Side-chain edits in a minibinder against MinD

A tryptophan, with its broad ring and a nitrogen able to donate a hydrogen bond, marked a site rich in aromatic residues on the septum site-determining protein MinD from Thermoanaerobacterium. A helical minibinder of 66 residues was modelled against this site and edited step by step.

Target sequence: MQKIVYWSAAELTSKTELAIKRAEKEKGRTVLIDFKEFIPDIYRYYGLEYKSKTELIAMYEGGQSDISQFLNKKNSMYVFTGFDKYEYMKFTPEHLAYIISVLDFDMAVFDVNAGIYFTDTYVALKYADEINVVMEPDNLSYYINAEMIKFVCDNWKIDKAKMTGLIAGKHADVDSAKEITGIKVKKV

Starting binder: MSKIEKVFEDLQKKLIEDYLKTGSLSAFQKIFFEVLKNLNEEENEELFSMKPKLYKALEKVIKEKR

The two are predicted to dock like this:
Amino acid sequence: MQKIVYWSAAELTSKTELAIKRAEKEKGRTVLIDFKEFIPDIYRYYGLEYKSKTELIAMYEGGQSDISQFLNKKNSMYVFTGFDKYEYMKFTPEHLAYIISVLDFDMAVFDVNAGIYFTDTYVALKYADEINVVMEPDNLSYYINAEMIKFVCDNWKIDKAKMTGLIAGKHADVDSAKEITGIKVKKV
Amino acid sequence: MSKIEKVFEDLQKKLIEDYLKTGSLSAFQKIFFEVLKNLNEEENEELFSMKPKLYKALEKVIKEKR
Repeated sequence: MQKIVYWSAAELTSKTELAIKRAEKEKGRTVLIDFKEFIPDIYRYYGLEYKSKTELIAMYEGGQSDISQFLNKKNSMYVFTGFDKYEYMKFTPEHLAYIISVLDFDMAVFDVNAGIYFTDTYVALKYADEINVVMEPDNLSYYINAEMIKFVCDNWKIDKAKMTGLIAGKHADVDSAKEITGIKVKKV
Repeated sequence: MSKIEKVFEDLQKKLIEDYLKTGSLSAFQKIFFEVLKNLNEEENEELFSMKPKLYKALEKVIKEKR
């Protein structure tokens, strides 16, 4: 299963929008995962019913592998609606890794909380095949993202080669973004 | 007491003290980042596994300060 993570140093509406767009254009069996520990919002975008995730802990402990009851179908793809504010108080990295390990799709697209504070970000970046780093088109944003990129690479052992910076805007300075962040960068 | 349990207790104290002093959670990411940057991958993961305890302690403090 290909795992694609949308991440940023600071929370951006464009990060979530880009994750949604990527999942919607995919041809294979796809799941869009709202992994945000704090304020999951993708279910509102689609008008989907939120599904409680509390029972996943018992399923993990029981060694169960079919979590399809926690997914919502939207057209030809599936959506994991995330956690409410009371559920994430119970989930550890091991629980989140279990969820990833039992998903059976061609592609999983993750929308995660920004920065390095949240457990969802740590786990998603650790298991990612591709990391899209969404940035504002200005040098301050590039320096802030560069600091967070350096942290996750040095301390979490994330492979920088998996990262691509995404910047929006017709006047975006891609060369400055590449130089400052040390990763591949493209316009979106 | 393990190294990480001591680090977690010190972090929890700092976060609670800062909240009681300022009434705000705005410094939490910065305080947490300063701790994480001195830990290896396994130590970072262990600290994240303890976050449910942190959330319970913070919720209790916020309710009592009301």

All structures and effects here were computed rather than measured, each effect reflecting how a structure prediction model rated the interface. Each step was compared with the parent sequence, meaning the best design up to that point.

1. The edit L36->G removed a side chain in the binder's second helix that had rested against target I116 and F151. Predicted affinity was about unchanged, and the edit was not kept. The glycine made a backbone hydrogen bond to target N155, while binder F28 reached target Y117, and binder Q29 touched target G115 and hydrogen-bonded to the I116 backbone. These gains may have offset the lost packing.

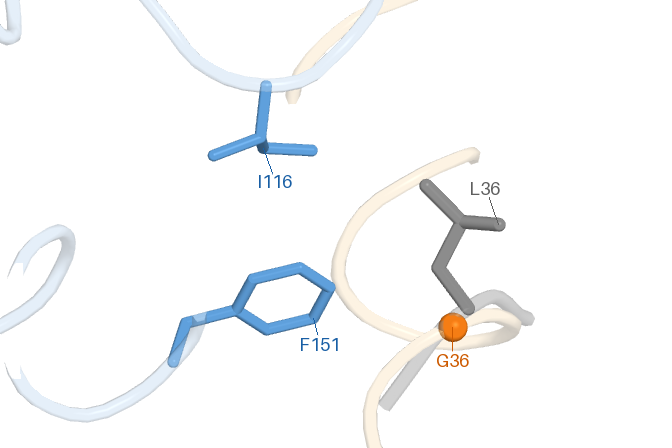
L36->G beside target I116 and F151, with the old side chain in gray, the new residue in orange and target residues in blue. Here and below, any dashes link polar atoms that lie close in one sampled model; only those that persist from model to model count as bonds in the text.

2. In L39->N/N44->Y, the first edit replaced a loop leucine whose backbone hydrogen-bonded to target N155. The second replaced a third-helix asparagine that lay against target W156 and hydrogen-bonded to it. Predicted affinity decreased, and both edits were dropped. The binder could no longer be placed reliably. Tyrosine may have been too bulky beside the tryptophan, but the loop edit could also have been responsible.

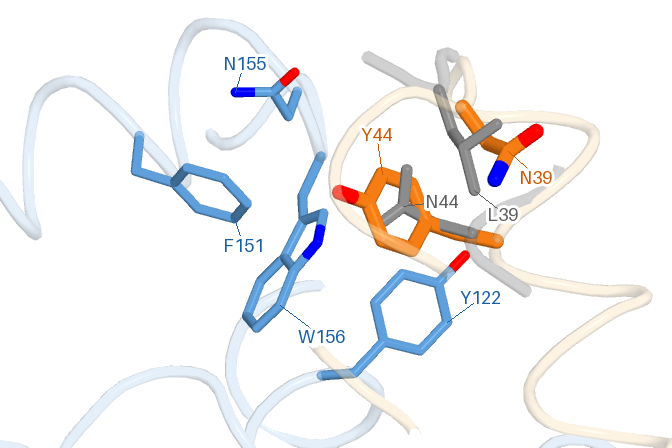
L39->N/N44->Y with target Y122, F151, N155 and W156.

3. The pair K37->Q/Y55->I altered the second and third helices. Binder K37 had touched target F151 and made a backbone hydrogen bond to N155, while binder Y55 had hydrogen-bonded to target E37 and lain against E37, Y88 and M89. The variant was a poorer predicted binder and was set aside. Its position on the target was uncertain. Isoleucine lacks tyrosine's ring and hydroxyl, a plausible cost, although neither edit was tested alone.

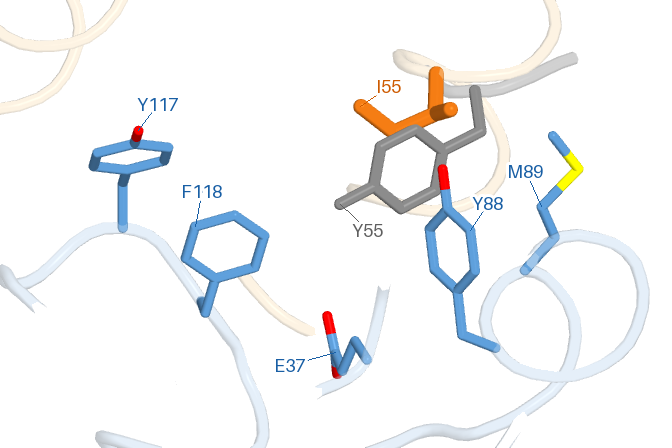
Y55->I with target E37, Y88, M89, Y117 and F118.

4. N44->S shortened the binder side chain that touched and hydrogen-bonded to target W156. Predicted affinity increased, and S44 entered the parent sequence. Serine kept both interactions. Elsewhere, binder E41 gained contact with target Y122, while binder F33 and K37 lost theirs with target F151. A small polar residue may have let the helix settle more comfortably beside the tryptophan, which would also fit the result with tyrosine in step 2.

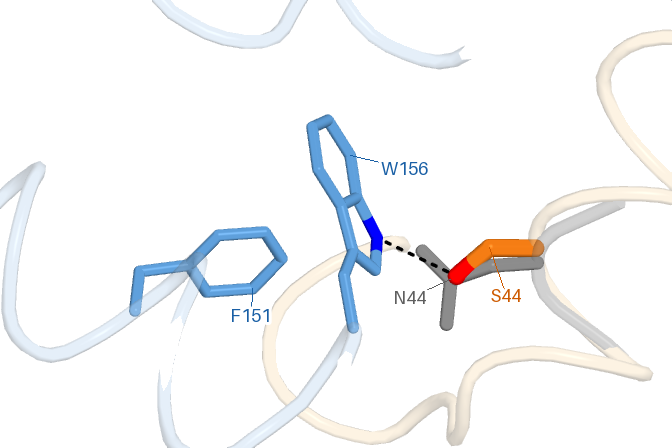
N44->S next to target F151 and W156.

5. Farther along the third helix, E59->L replaced a glutamate that only grazed target Y86 and M89. This edit was expected to help, and it was carried forward. Leucine made fuller contact with M89. Methionine offers a flexible, largely nonpolar surface, which probably suited a hydrocarbon neighbour better than a carboxylate that prefers to stay in water.

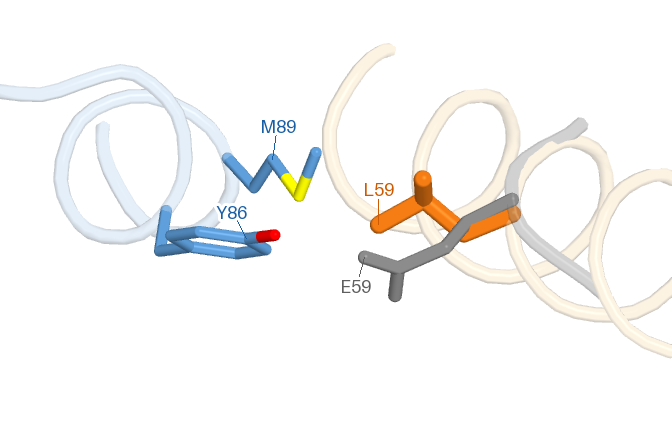
E59->L near target Y86 and M89.

6. L36->E introduced a negative charge where the binder's leucine lay against target I116. Predicted affinity was far lower, so leucine stayed. No dependable arrangement of the complex emerged. Since glycine had been tolerated here, the loss of leucine alone was an unlikely explanation. More probably, the carboxylate would have had to shed water in a nonpolar patch without a compensating partner.

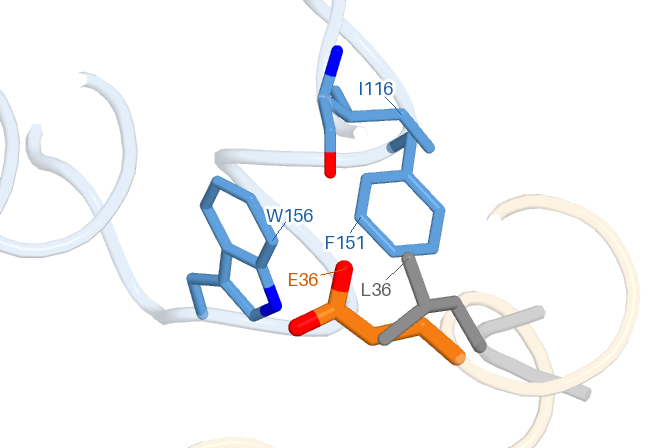
L36->E laid onto the parent sequence's pose, with target I116, F151 and W156.

7. Q12->K/L36->F changed a first-helix glutamine that had no lasting contact with the target, along with the same leucine beside target I116. Predicted affinity decreased sharply, and neither edit was retained. K12 likewise formed no persistent contact, while F36 leaned on target F151 instead of I116. The rigid ring may have fitted poorly in a space that accepted leucine or glycine, though an effect of the lysine could not be excluded.

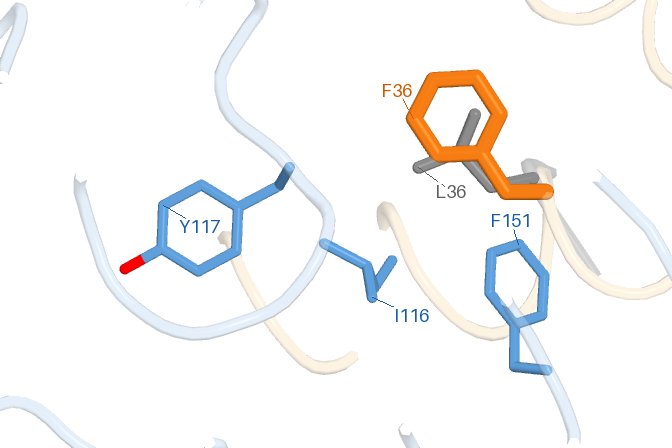
L36->F among target I116, Y117 and F151.

8. F48->I exchanged a ring for a branched aliphatic side chain in the binder's third helix. The phenylalanine had nestled among target P93, F118, T119, Y122 and W156. The result was a much poorer predicted binder, and F48 was kept. The variant had no trustworthy placement from which to read contacts. Isoleucine is also hydrophobic, so this aromatic pocket probably depended on the reach and flat shape of the ring.

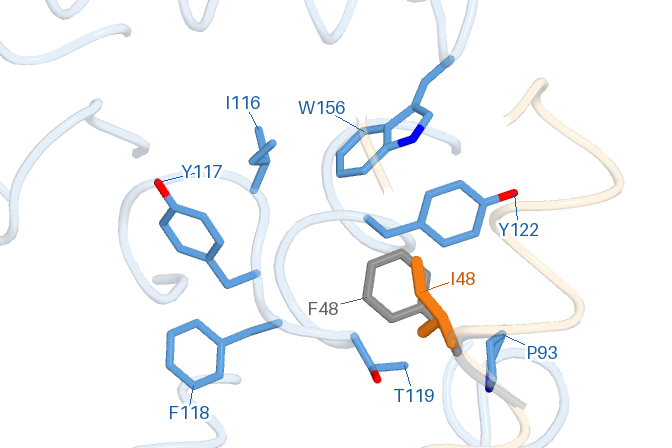
F48->I laid onto the parent sequence's pose, with target residues including P93, F118, T119, Y122 and W156.

9. F33->Y added a hydroxyl to a second-helix ring that contacted target I116 and Y117. Predicted affinity stayed about level, leaving the parent sequence as it was. Tyrosine preserved both contacts, although binder Y55 lost its packing against target E37. The hydroxyl found no evident hydrogen-bond partner on the target, suggesting that the shared ring did the work.

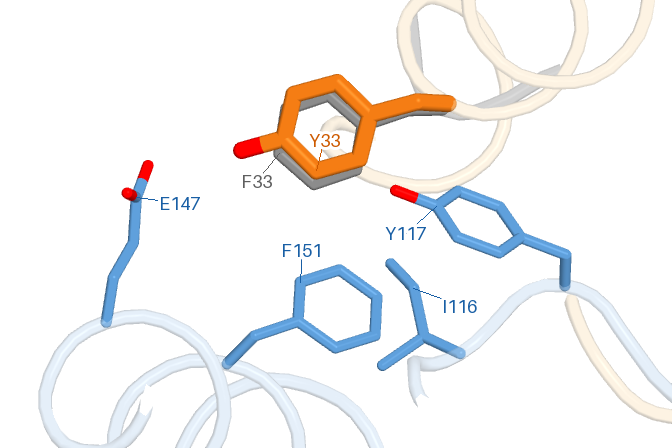
F33->Y with target I116, Y117, E147 and F151.

10. P52->A replaced a proline within the third helix that sat against target M89 and K90. The edit was expected to hurt greatly and was discarded. Alanine only brushed M89 and no longer met K90. Although alanine usually suits a helix better, here the proline ring probably supplied useful packing, and perhaps a bend that matched the target surface.

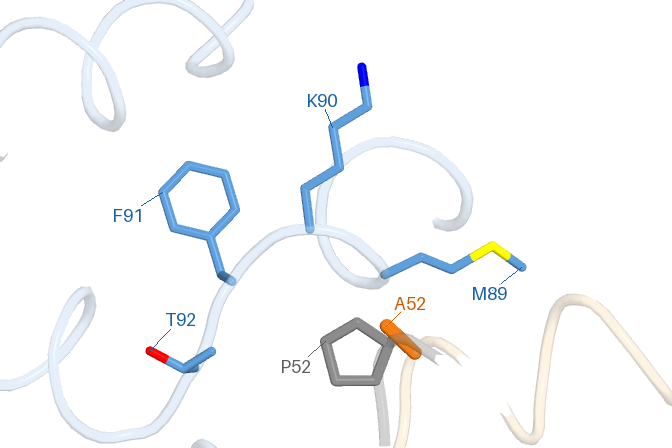
P52->A beside target M89, K90, F91 and T92.

11. S49->I enlarged a third-helix residue that had made only glancing contact with target T92 and P93. Predicted affinity was much lower, and serine remained. Isoleucine did pack against P93, but binder E41, S44 and P52 lost their packing with target Y122, W156 and K90, respectively. The added bulk may have wedged the helix away, gaining a local contact at the expense of those on either side.

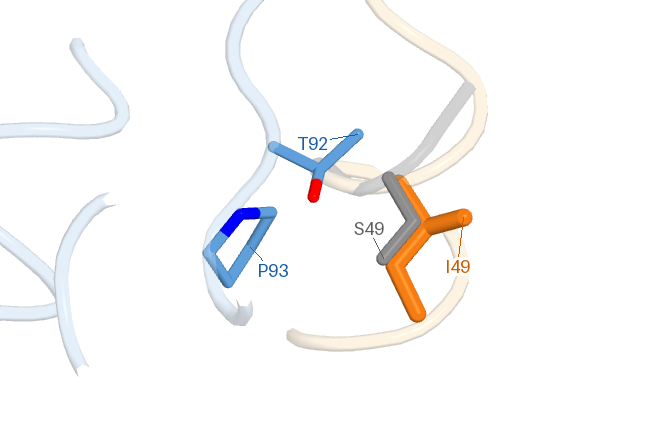
S49->I next to target T92 and P93.

12. In the second helix, Q29->K replaced a glutamine resting on target Y117. Predicted affinity was higher, and K29 joined the parent sequence. Lysine stayed against Y117, and binder F48 now touched that tyrosine too, while binder Y55 lost its packing with target E37. Lysine's long hydrocarbon stem and positive tip can both suit an aromatic face, which may have accounted for the gain.

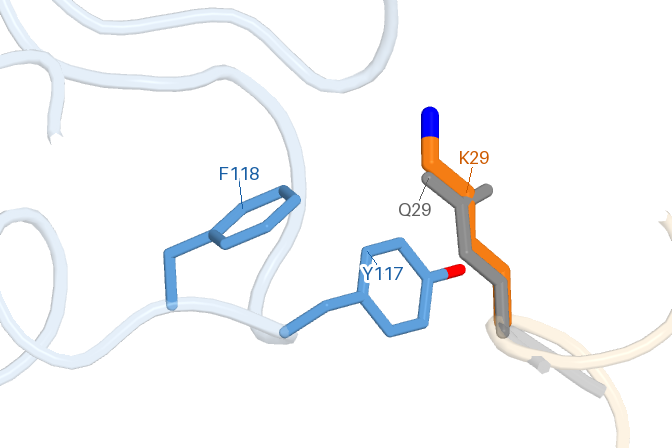
Q29->K with target Y117 and F118.

13. E41->A/K51->M removed opposite charges from the third helix. Binder E41 had formed a salt bridge with target K126, touched Y122 and W156, and shared a backbone-to-backbone hydrogen bond with N155. Binder K51 had hydrogen-bonded to the backbone of target Y117. The pair gave a better predicted binder, and both edits were adopted. A41 kept the N155 bond and the W156 contact, and its backbone hydrogen-bonded to Y122, whereas M51 had no consistent target partner. The lost polar interactions may not have repaid the cost of drawing charges out of water, but neither edit could be credited separately.

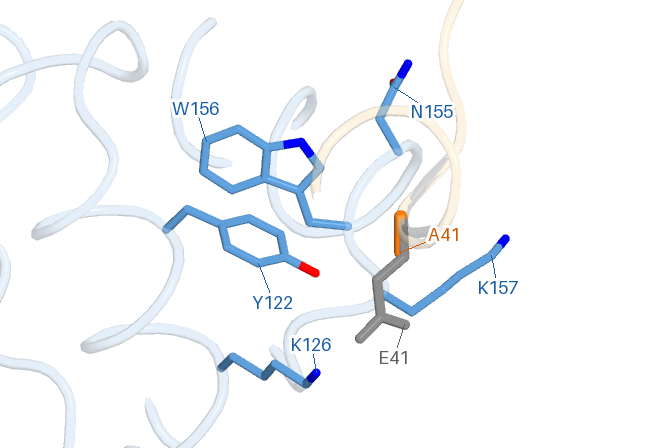
E41->A with target Y122, K126, N155, W156 and K157.

14. E45->M/K63->L also replaced charged residues in the third helix. Binder E45 had lain against target P93 and Y122, hydrogen-bonded to Y122 and formed a salt bridge with K126, while binder K63 had no regular target contact. Predicted affinity decreased, so the pair was dropped. M45 touched target P93, E94 and Y122 but made neither polar interaction, and L63 remained unengaged. Binder S49 gained a hydrogen bond to target E94, and binder P52 lost contact with target K90. Losing the glutamate's polar interactions seemed the likelier cause, though this step did not isolate it.

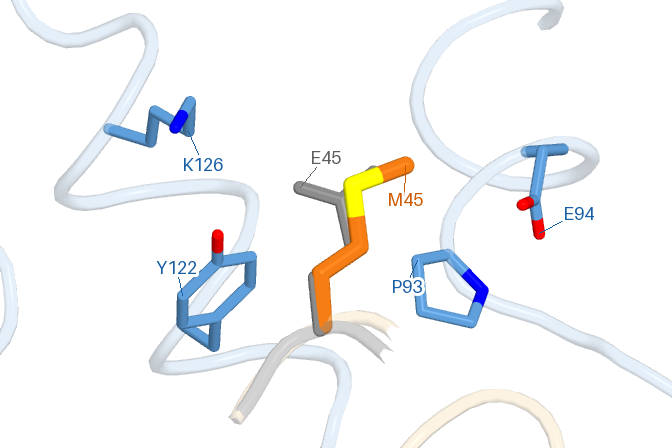
E45->M among target P93, E94, Y122 and K126.

15. M50->F/K56->R changed third-helix residues that had no stable contact with the target. Predicted affinity was essentially the same, and the parent sequence was retained. F50 found no lasting partner, while R56 lay against target M89 and hydrogen-bonded to its backbone. Binder P52 lost its contact with target K90, which may have cancelled that gain.

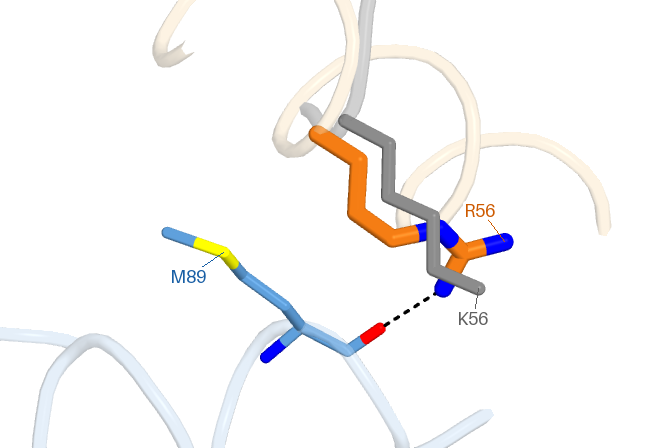
K56->R beside target M89.

The best design came from step 13 and carried Q29->K/E41->A/N44->S/K51->M/E59->L. Its predicted affinity was far higher than that of the starting binder, and its interface was modelled with confidence.

Final binder: MSKIEKVFEDLQKKLIEDYLKTGSLSAFKKIFFEVLKNLNAEESEELFSMMPKLYKALLKVIKEKR

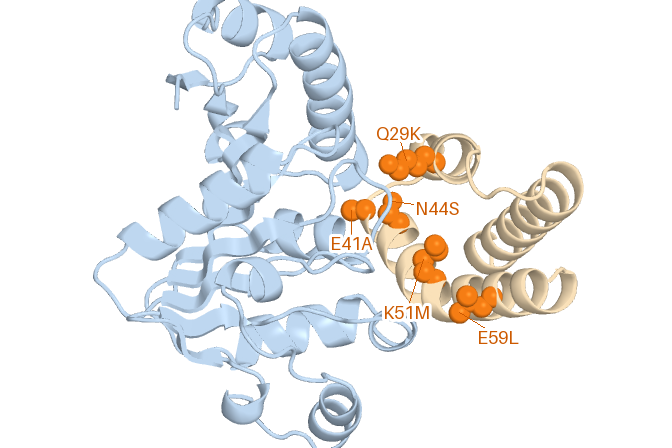
The whole final complex, with the target in pale blue, the binder in pale orange and side chains that differ from the start as orange spheres.

Overall, the predictions favored an aromatic ring at binder position 48, seated among target P93, Y117, F118, T119, Y122 and W156. Around it they favored a small polar serine at 44 against target W156, a small residue at 49, and probably glutamate at 45 to pair with target Y122 and K126. Alanine at 41 and methionine at 51 were favored as a pair, and the backbone at binder positions 37, 39 and 41 hydrogen-bonded to target N155. The patch around target M89 was best served by proline at binder position 52, leucine at 59 and, less certainly, tyrosine at 55.

On the binder's second helix, the predictions favored lysine at 29, lying with F32 against target Y117. They accepted phenylalanine or tyrosine at 33, and leucine or even glycine at 36, beside the nonpolar target residues I116 and F151. They weighed against a negative charge at 36, added bulk at 49, and loss of the ring at 48 or 52. On the weaker evidence of paired edits, they also disfavored large aromatic side chains at 36 and 44.